Student: The target is an anti-sigma factor antagonist from Cerasicoccus: MKLFDHLIQEKAQLEVKVLVSRLDASVCEEFKRYIDSLWAENLQQITLDMSSVHFIDSSGVGALIGIQKRWGRGTIMLRGVTSHVRSVIELLRLQREFTLLDE

The starting antibody Fv, with heavy (HC) and light (LC) chains each numbered sequentially, is: VH: QVQLLESGGGLVQPGGSLRLSCAASGFTFDDDATSWVRQAPGKGLEWVSGILGEGGSAYYADSVKGRFTISRDNSKNTLYLQMNSLRAEDTAVYYCARDNEEGTGFSYFLYWGQGTLVTVSS VL: QSVLTQPPSASGTPGQRVTISCSGSSSNLANIPVSWYQQLPGTAPKLLIYKNNERPSGVPDRFSGSKSGTSASLAISGLQSEDEADYYCSALDLSAVTGVFGGGTKLTVL

The two are predicted to dock like this:
């Protein structure tokens, strides 16, 4: 069963589709490995399509923060953030750590 | 000087309603997250409800969801807790608590009021 | 699991070091900052520790905090009789999207 998918667009813009409904401890190690397999020094932008993710726990948040720290070149972009995930980001005061895209 | 003062507590029968107020001085409520925290007699602290600053959302503990409504009136610099369908287990001292901007929301209360007692009894 | 678990009681003698534990889960303590509160009898709680190990102004440095994984600890060194109080840990519960307190620990100074 496919948990993640990706597309690399013009100018080395990586989009990762997070296809799990719950970004939690059960999938976070595979998520990190998937991102690691796609990482390249010439990437100009990383976007995570979060539109399927309706739940995130502290392990999932840790994974997002880890990806952001590894990227280190601005903020990673999160597309389609759902209401629960948005609430977690607001409560943790992480709005400045990520760029939240509508749709 | 930051001060929080709760009022509106009292004795009410099960099924009744009360509205608690928390008057603030030394800051405005729309600056930081503010919560209601309660403590039943002889028991520990229980987070009840909170509202984030700067147009942020309201949040509720499962035990009160659908029965309690948190709100604020910026013109009066006052936080409210509307409590409906009250139950005996809602008996507690209710504290108003203000979050500090440096922590996560709802777990980092630097300023507290003195509390107001709500007793739900027949 | 959204509950923070504390021992119901702790004790020590003046001058000793005492620790109070707070156990959580991946939904509330892993990667989530912990705060600690002191509540003296008949008073409102007072913030002792935030962001796991930082003290607000006016809190003596004999109070310290730490966190590892899903477990946090409050340490009180040089125990004094006025430290006799209830102590609460607190964090976010990301599952419930709420604040949460531990059950509290009553500290007795012998």
């Amino acid at each position: 069963m496919k948990l993640f998918d990706h597309l690399i667009q013009e100018k080395a813009q990586l989009e990762v589709k997070v296809l799990v409904s719950r970004l939690d401890a059960s999938v976070c190690e595979e998520f990190k490995r998937y991102i690691d397999s796609l990482w390249a020094e010439n990437l100009q932008q990383i976007t995570l399509d979060m539109s399927s993710v309706h739940f995130i726990d502290s392990s999932g948040v840790g994974a997002l923060i880890g990806i952001q720290k590894r990227w280190g070149r601005g903020t990673i972009m999160l597309r389609g953030v759902t209401s629960h995930v948005r609430s977690v980001i607001e409560l943790l005061r992480l709005q400045r750590e990520f760029t939240l895209l509508d749709e | 000087q930051v001060q929080l003062l709760e009022s509106g507590g009292g004795l009410v029968q099960p099924g009744g309603s009360l509205r608690l107020s928390c008057a603030a001085s030394g800051f405005t409520f729309d600056d930081d997250a503010t919560s209601w925290v309660r403590q039943a007699p002889g028991k520990g602290l229980e987070w009840v409800s909170g509202i984030l600053g700067e147009g942020g959302s309201a949040y509720y503990a499962d035990s009160v969801k659908g029965r309690f409504t948190i709100s604020r009136d910026n013109s009066k610099n006052t936080l409210y807790l509307q409590m409906n369908s009250l139950r005996a287990e809602d008996t507690a001292v209710y504290y108003c608590a203000r979050d500090n901007e440096e922590g996560t929301g709802f777990s980092y209360f630097l300023y507290w009021g003195q509390g107001t007692l709500v007793t739900v009894s027949s | 699991q959204s509950v923070l678990t504390q021992p119901p009681s702790a004790s020590g003698t003046p001058g000793q070091r005492v620790t109070i534990s707070c156990s959580g889960s991946s939904s509330n303590l892993a990667n989530i900052p912990v705060s600690w509160y002191q509540q003296l009898p008949g008073t409102a709680p007072k913030l002792l520790i935030y962001k796991n190990n930082e003290r607000p102004s006016g809190v003596p440095d004999r109070f310290s905090g730490s966190k590892s994984g899903t477990s946090a600890s409050l340490a009180i060194s040089g125990l004094q009789s006025e430290d006799e109080a209830d102590y609460y840990c607190s964090a976010l519960d990301l599952s419930a999207v709420t604040g949460v307190f531990g059950g509290g620990t009553k500290l007795t100074v012998l």

Tutor: All structures and outcomes here come from computer prediction, not from an assay.

Student: The first design is HC G103Y + HC T104K + LC L92M. HC Gly103's backbone hydrogen-bonds to target Arg93, HC Thr104 touches target Leu92, and LC Leu92 touches target Leu91 and Leu92. Is this harmful or helpful?

Tutor: Harmful, the predictions suggest. The methionine keeps both contacts, but the tyrosine only grazes target Arg93, and the lysine lies against it, possibly meeting charge repulsion. Hydrogen bonds to target Leu91 and Ser58 also disappear.

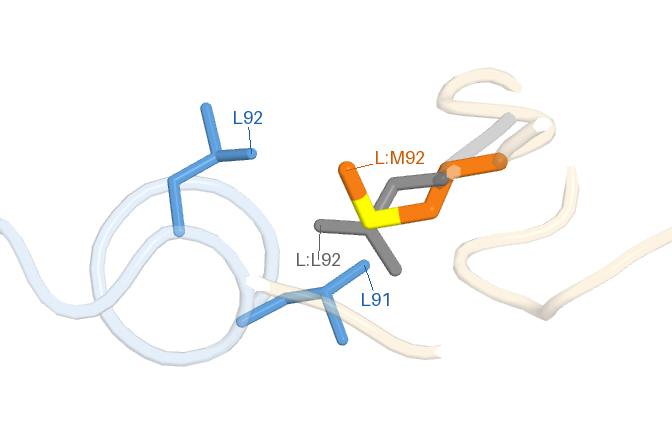
LC L92M beside target Leu91 and Leu92, with the old side chain gray, the new one orange and the target blue. Here and below, any dashes link polar atoms that lie close in one sampled model; the text follows the consensus of the predictions, so the two can differ.

Student: HC T104S + HC G105N + LC L92D changes two of those leucine contacts, plus HC Gly105, whose backbone bonds to that of target Leu91. Does it outperform the start at binding?

Tutor: No, it is predicted to underperform badly, with no reliable placement on the target. Burying aspartate against leucines would be costly, though the asparagine could also be responsible.

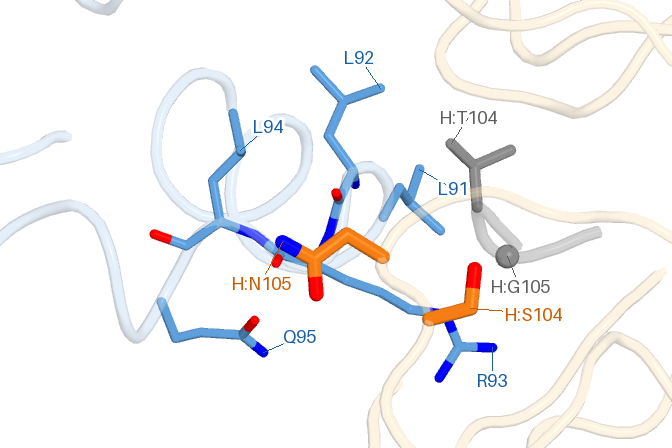
HC G105N + HC T104S, overlaid on the earlier pose near target Leu91, Leu92 and Arg93.

Student: Take HC L52R + HC Y59F + LC V97N. All three old residues touch target Leu91. HC Tyr59 also hydrogen-bonds to target Ser87 and Glu90, while LC Val97 meets target His84 and Ser87. Would this be expected to raise or lower binding?

Tutor: Lower it sharply, most likely, and no trustworthy pose emerges. Two greasy side chains turn polar and a bonding hydroxyl goes, which plausibly spoils the surroundings of target Leu91.

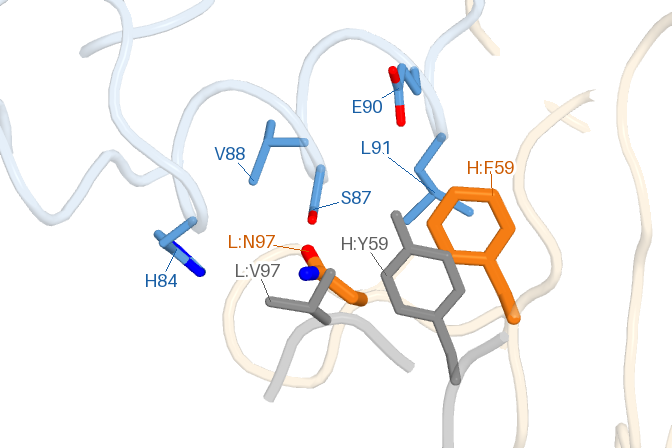
HC Y59F + LC V97N near target His84, Ser87, Glu90 and Leu91.

Student: HC Y59E + HC G105E + HC F106I replaces that tyrosine, that glycine and HC Phe106, which rests on target Leu91. Harmful or helpful?

Tutor: Very harmful, by prediction. The docking is too uncertain to read contacts from, but two new negative charges near target Leu91 and Glu90 seem a poor match.

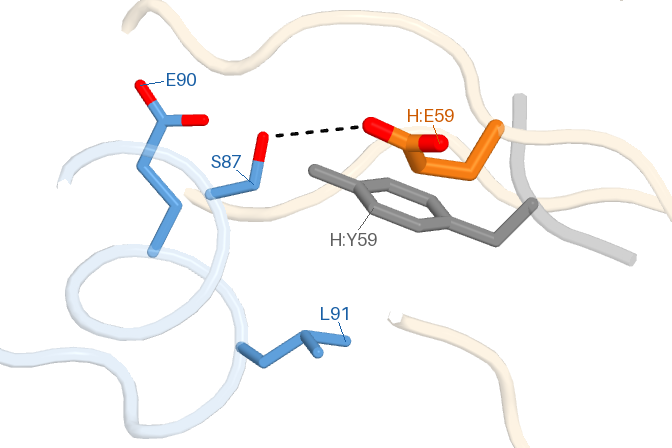
HC Y59E near target Ser87, Glu90 and Leu91.

Student: In HC E101D + HC F106I + LC S26T, the old glutamate brushes target Arg93, the phenylalanine covers target Leu91, and the serine hydrogen-bonds to target Ser58. Does this variant bind better than the start?

Tutor: No, it underperforms in the prediction. The threonine keeps one bond, the aspartate makes no lasting contact, and the isoleucine hardly reaches target Leu91. HC residues 103 to 105 lose contacts too, so the ring may help seat that loop.

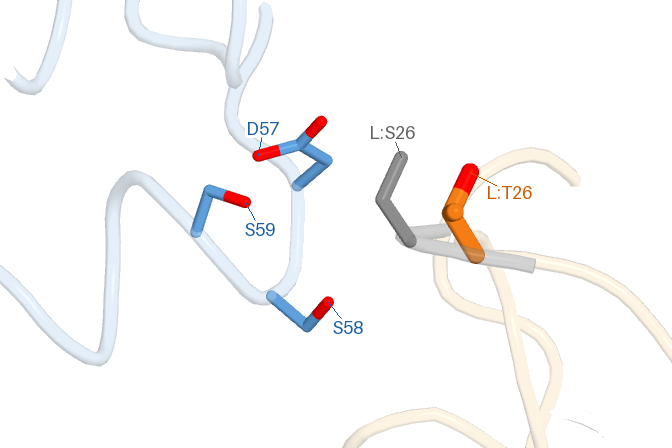
LC S26T beside target Asp57, Ser58 and Ser59.

Student: LC S26T + LC L92I again alters the serine bonded to target Ser58, now with the leucine touching target Leu91 and Leu92. Would expected binding rise or fall?

Tutor: Fall, most likely. The threonine keeps its bonds and adds one to target Asp57, while the isoleucine loses target Leu92. Poorer packing may outweigh the extra bond, but the swaps aren't separated.

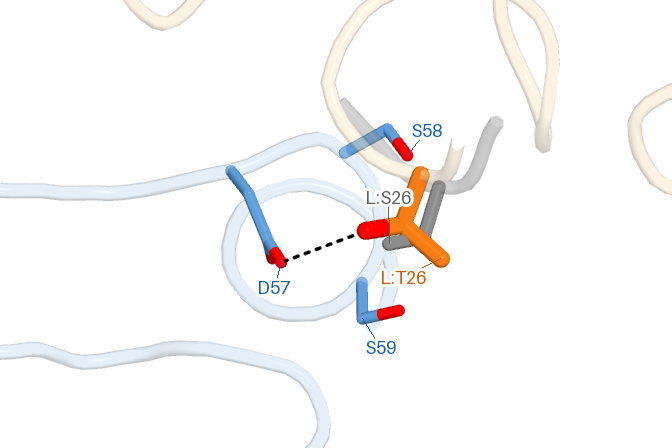
LC S26T near target Asp57, Ser58 and Ser59.

Student: HC T104S + HC G105A + LC L92V covers the threonine on target Leu92, the glycine bonded to target Leu91, and the leucine touching both. Is it harmful or helpful?

Tutor: Helpful, apparently, in the prediction, so these swaps carry forward. Serine and valine preserve the packing, and alanine keeps the backbone bond while adding a methyl against target Leu91. That snugger fit may offset lost bonds to target Arg93 and Ser58.

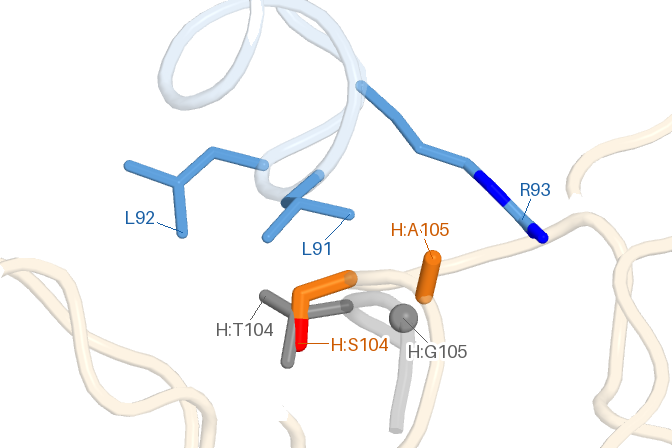
HC T104S + HC G105A beside target Leu91, Leu92 and Arg93.

Student: Next is HC A33G + HC F109L + LC V97L. HC Ala33 skims target Arg93, HC Phe109 has no stable contact, and LC Val97 now touches target Ser87 and Leu91. Does it outperform the best design so far?

Tutor: Yes, it is predicted to, and all three are kept. LC Leu97 also reaches target His84, perhaps filling the space along that helix better. The HC swaps add no contacts but could contribute indirectly.

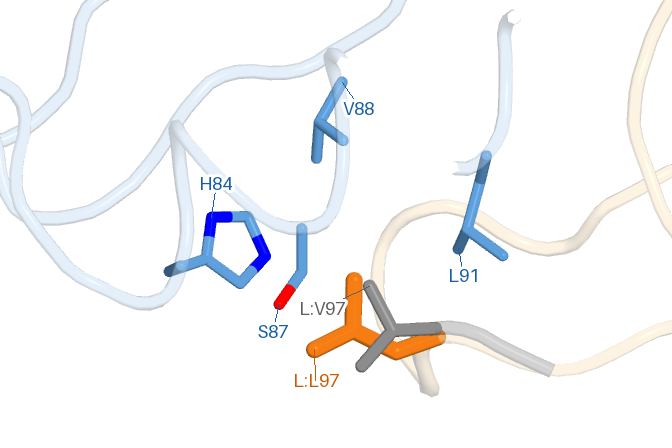
LC V97L beside target His84, Ser87, Val88 and Leu91.

Student: Consider HC L52Y + HC A105I + LC A30Y. Here HC Leu52 touches target Glu90, HC Ala105 sits on and bonds to target Leu91, and LC Ala30 has no regular partner. Should predicted binding go up or down?

Tutor: Down a long way, most likely. HC Tyr52 meets target Leu91 and LC Tyr30 bonds to target Ser58, but HC Ile105 moves to target Glu97. Its neighbors lose the target leucines, suggesting that added bulk displaces the loop.

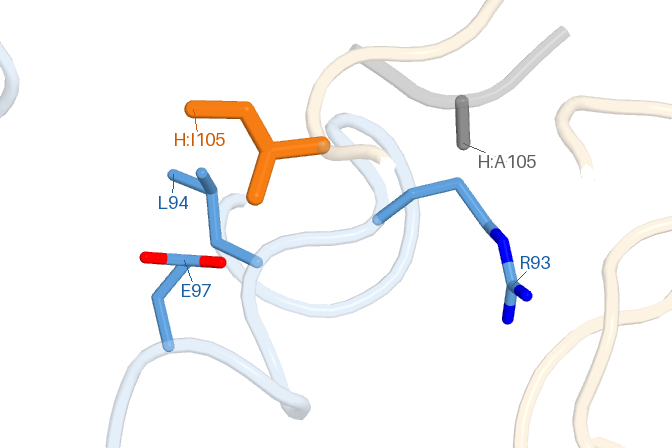
HC A105I near target Arg93, Leu94 and Glu97, with the old binder overlaid on the new pose.

Student: For HC D99G + HC S104T + LC S26I, the aspartate forms a salt bridge with target Arg93, HC Ser104 touches target Leu92, and LC Ser26 no longer holds anything. Harmful or helpful?

Tutor: Neither, apparently; predicted binding is similar, and the swaps aren't kept. Threonine retains target Leu92 and isoleucine stays unengaged. The salt bridge goes, but HC Asn100's backbone bonds to target Arg93, perhaps compensating.

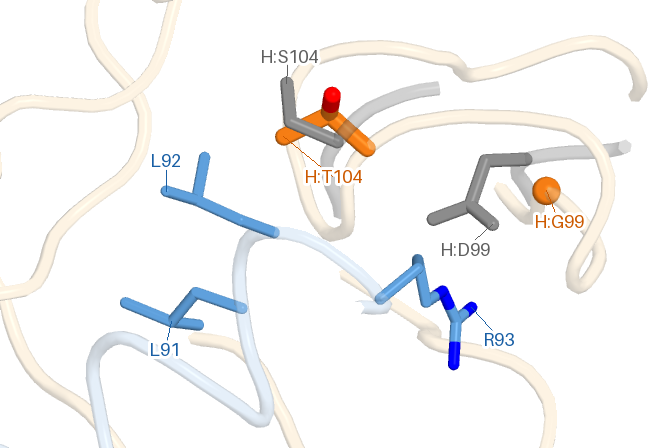
HC S104T + HC D99G near target Leu91, Leu92 and Arg93.

Student: With HC L52G + HC G103S + LC L97Y, we replace the leucine on target Glu90, a glycine grazing target Leu92 and Arg93, and the leucine on target His84, Ser87 and Leu91. Does it beat the best design so far?

Tutor: No, it is predicted to fall far short. The binder shifts: glycine loses contact, serine only brushes the target, and tyrosine lies on target Val88 and Leu91. HC Ala105 loses target Leu91 altogether. Removing bulk on one side while adding it on another may tip the interface.

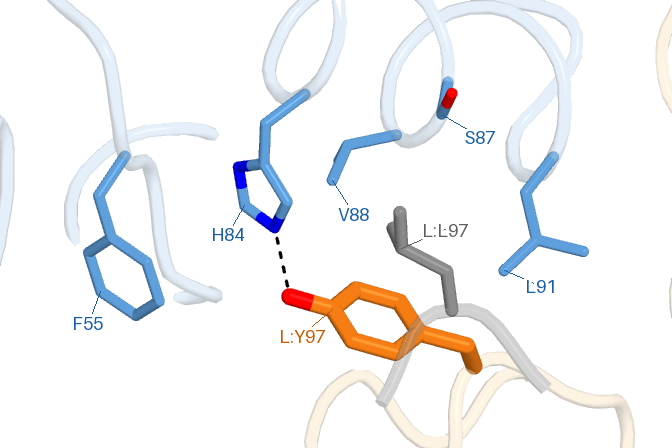
LC L97Y near target His84, Ser87, Val88 and Leu91.

Student: HC D99E + HC A105L + LC S27R changes the aspartate paired with target Arg93, the alanine on target Leu91, and a serine just reaching target Ser58. Would it be expected to raise or lower binding?

Tutor: Lower it, most likely. Yet the salt bridge and the bond to target Leu91 survive, the leucine adds contact with target Arg93, and the arginine's backbone bonds to target Ser58. The contacts don't explain the drop.

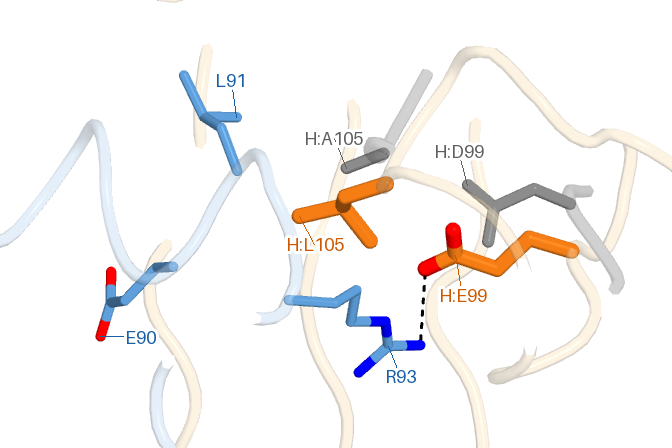
HC A105L + HC D99E beside target Glu90, Leu91 and Arg93.

Student: In HC T34M + HC Y108S, neither old residue consistently touches the target. Is the pair harmful or helpful?

Tutor: Helpful, according to the predictions, and both are kept. Neither new residue engages the target either. Elsewhere, HC Tyr59 and LC Asn28 gain hydrogen bonds to target Ser87 and Ser58 respectively, while bonds to target Glu90 vanish. The loops may settle differently, but the cause is unclear.

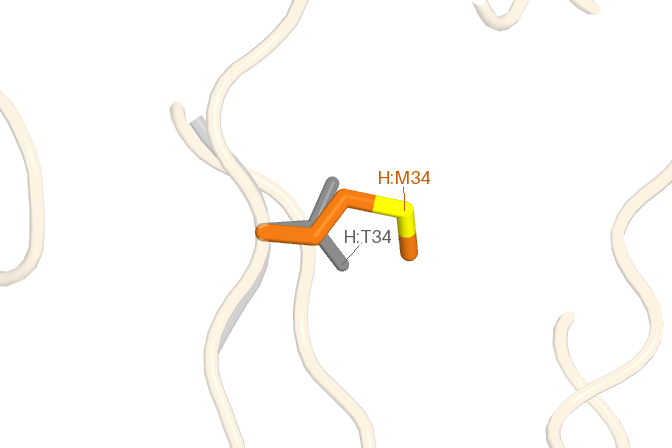
HC T34M, with no target residue close enough to draw.

Student: What about LC N28S + LC L94F? The asparagine bonds to target Ser58. The leucine touches target Asp57, Ser58, Val88 and Leu92, and its backbone bonds to target His84. Does this outperform the best design so far?

Tutor: No, its predicted binding is weaker. Phenylalanine keeps those contacts and adds target Val61, but serine scarcely reaches target Ser58. The lost hydrogen bonds are a plausible cause, though the ring might also crowd the site.

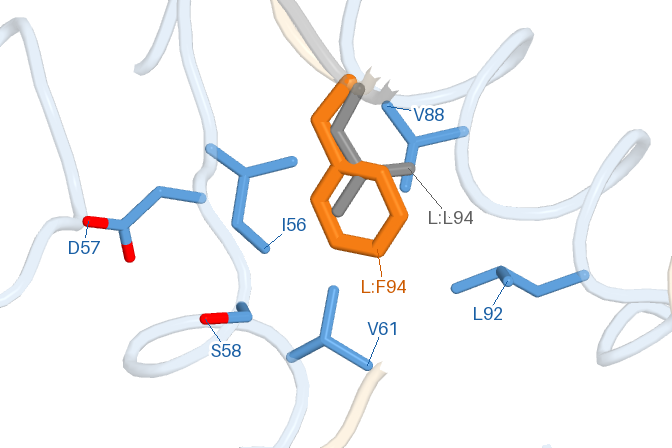
LC L94F among target Asp57, Ser58, Val61, Val88 and Leu92.

Student: HC A105D + LC V92I + LC L97Y replaces three residues on target Leu91, with LC Leu97 also touching target His84 and Ser87. Would that be expected to strengthen or weaken binding?

Tutor: Weaken it greatly, most likely. Aspartate gains a salt bridge to target Arg93, tyrosine bonds to target His84, and isoleucine moves to target Leu92. But HC Leu52, Tyr59 and Ser104 lose packing contacts. The new polar bonds probably can't repay that loss and a charge pressed against leucine.

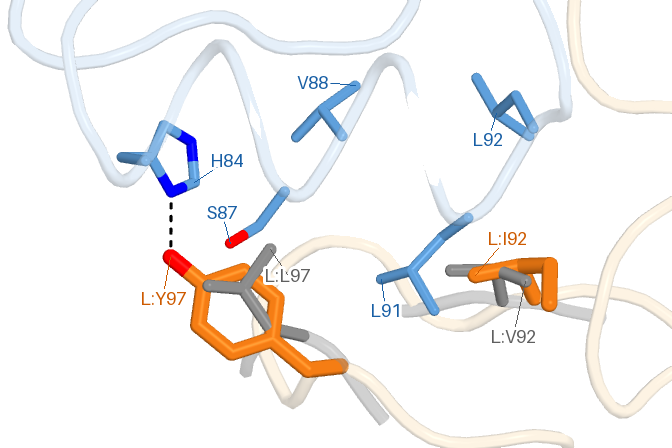
LC L97Y + LC V92I near target His84, Ser87, Leu91 and Leu92.

Student: HC D99K + HC S104L changes the aspartate paired with target Arg93 and the serine on target Leu92. Harmful or helpful?

Tutor: Harmful, by prediction. Lysine puts a positive charge near target Arg93, leucine spreads over target Leu92 and Arg93, and HC Ala105 loses its hold on target Leu91. Repulsion, crowding or both may be responsible.

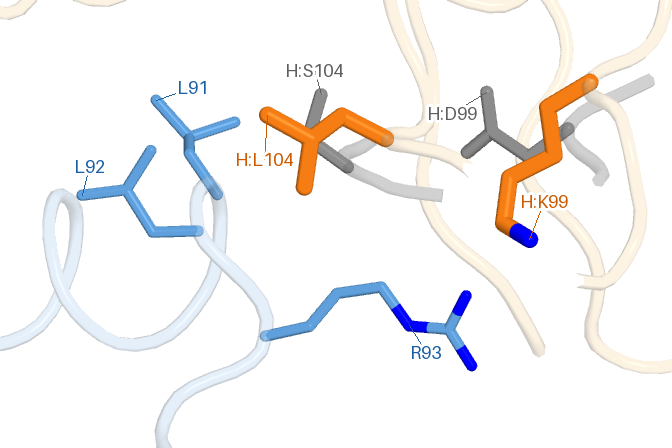
HC S104L + HC D99K near target Leu91, Leu92 and Arg93.

Student: Which design is best overall?

Tutor: The one carrying HC A33G + T34M + T104S + G105A + Y108S + F109L and LC L92V + V97L. It has a confidently modelled interface and far better predicted binding than the start.

Its sequence is: VH: QVQLLESGGGLVQPGGSLRLSCAASGFTFDDDGMSWVRQAPGKGLEWVSGILGEGGSAYYADSVKGRFTISRDNSKNTLYLQMNSLRAEDTAVYYCARDNEEGSAFSSLLYWGQGTLVTVSS VL: QSVLTQPPSASGTPGQRVTISCSGSSSNLANIPVSWYQQLPGTAPKLLIYKNNERPSGVPDRFSGSKSGTSASLAISGLQSEDEADYYCSAVDLSALTGVFGGGTKLTVL

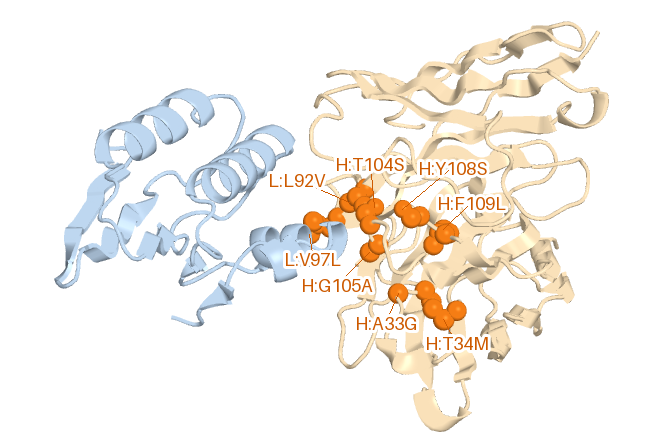
The final complex, with the target pale blue, the binder pale orange and side chains changed from the start as orange spheres.

Student: So what does this target want from a binder?

Tutor: The predictions favor close, mostly nonpolar packing around target Leu91 and Leu92, supplied by HC Leu52, Tyr59, Ala105 and Phe106 and LC Val92, Leu94 and Leu97. They favor small residues at HC 104 and 105, preserving the backbone bond to target Leu91.

Around that core, they favor polar partners: HC Tyr59 for target Ser87, LC Asn28 and Asn31 for target Ser58, and the HC loop's backbone and Asp99 for target Arg93, although that salt bridge appears dispensable.

They disfavor charges against the target leucines, lysine near target Arg93, bulk at HC 105 and tyrosine at LC 97. Since the swaps all come in groups, these preferences for individual positions remain inferences.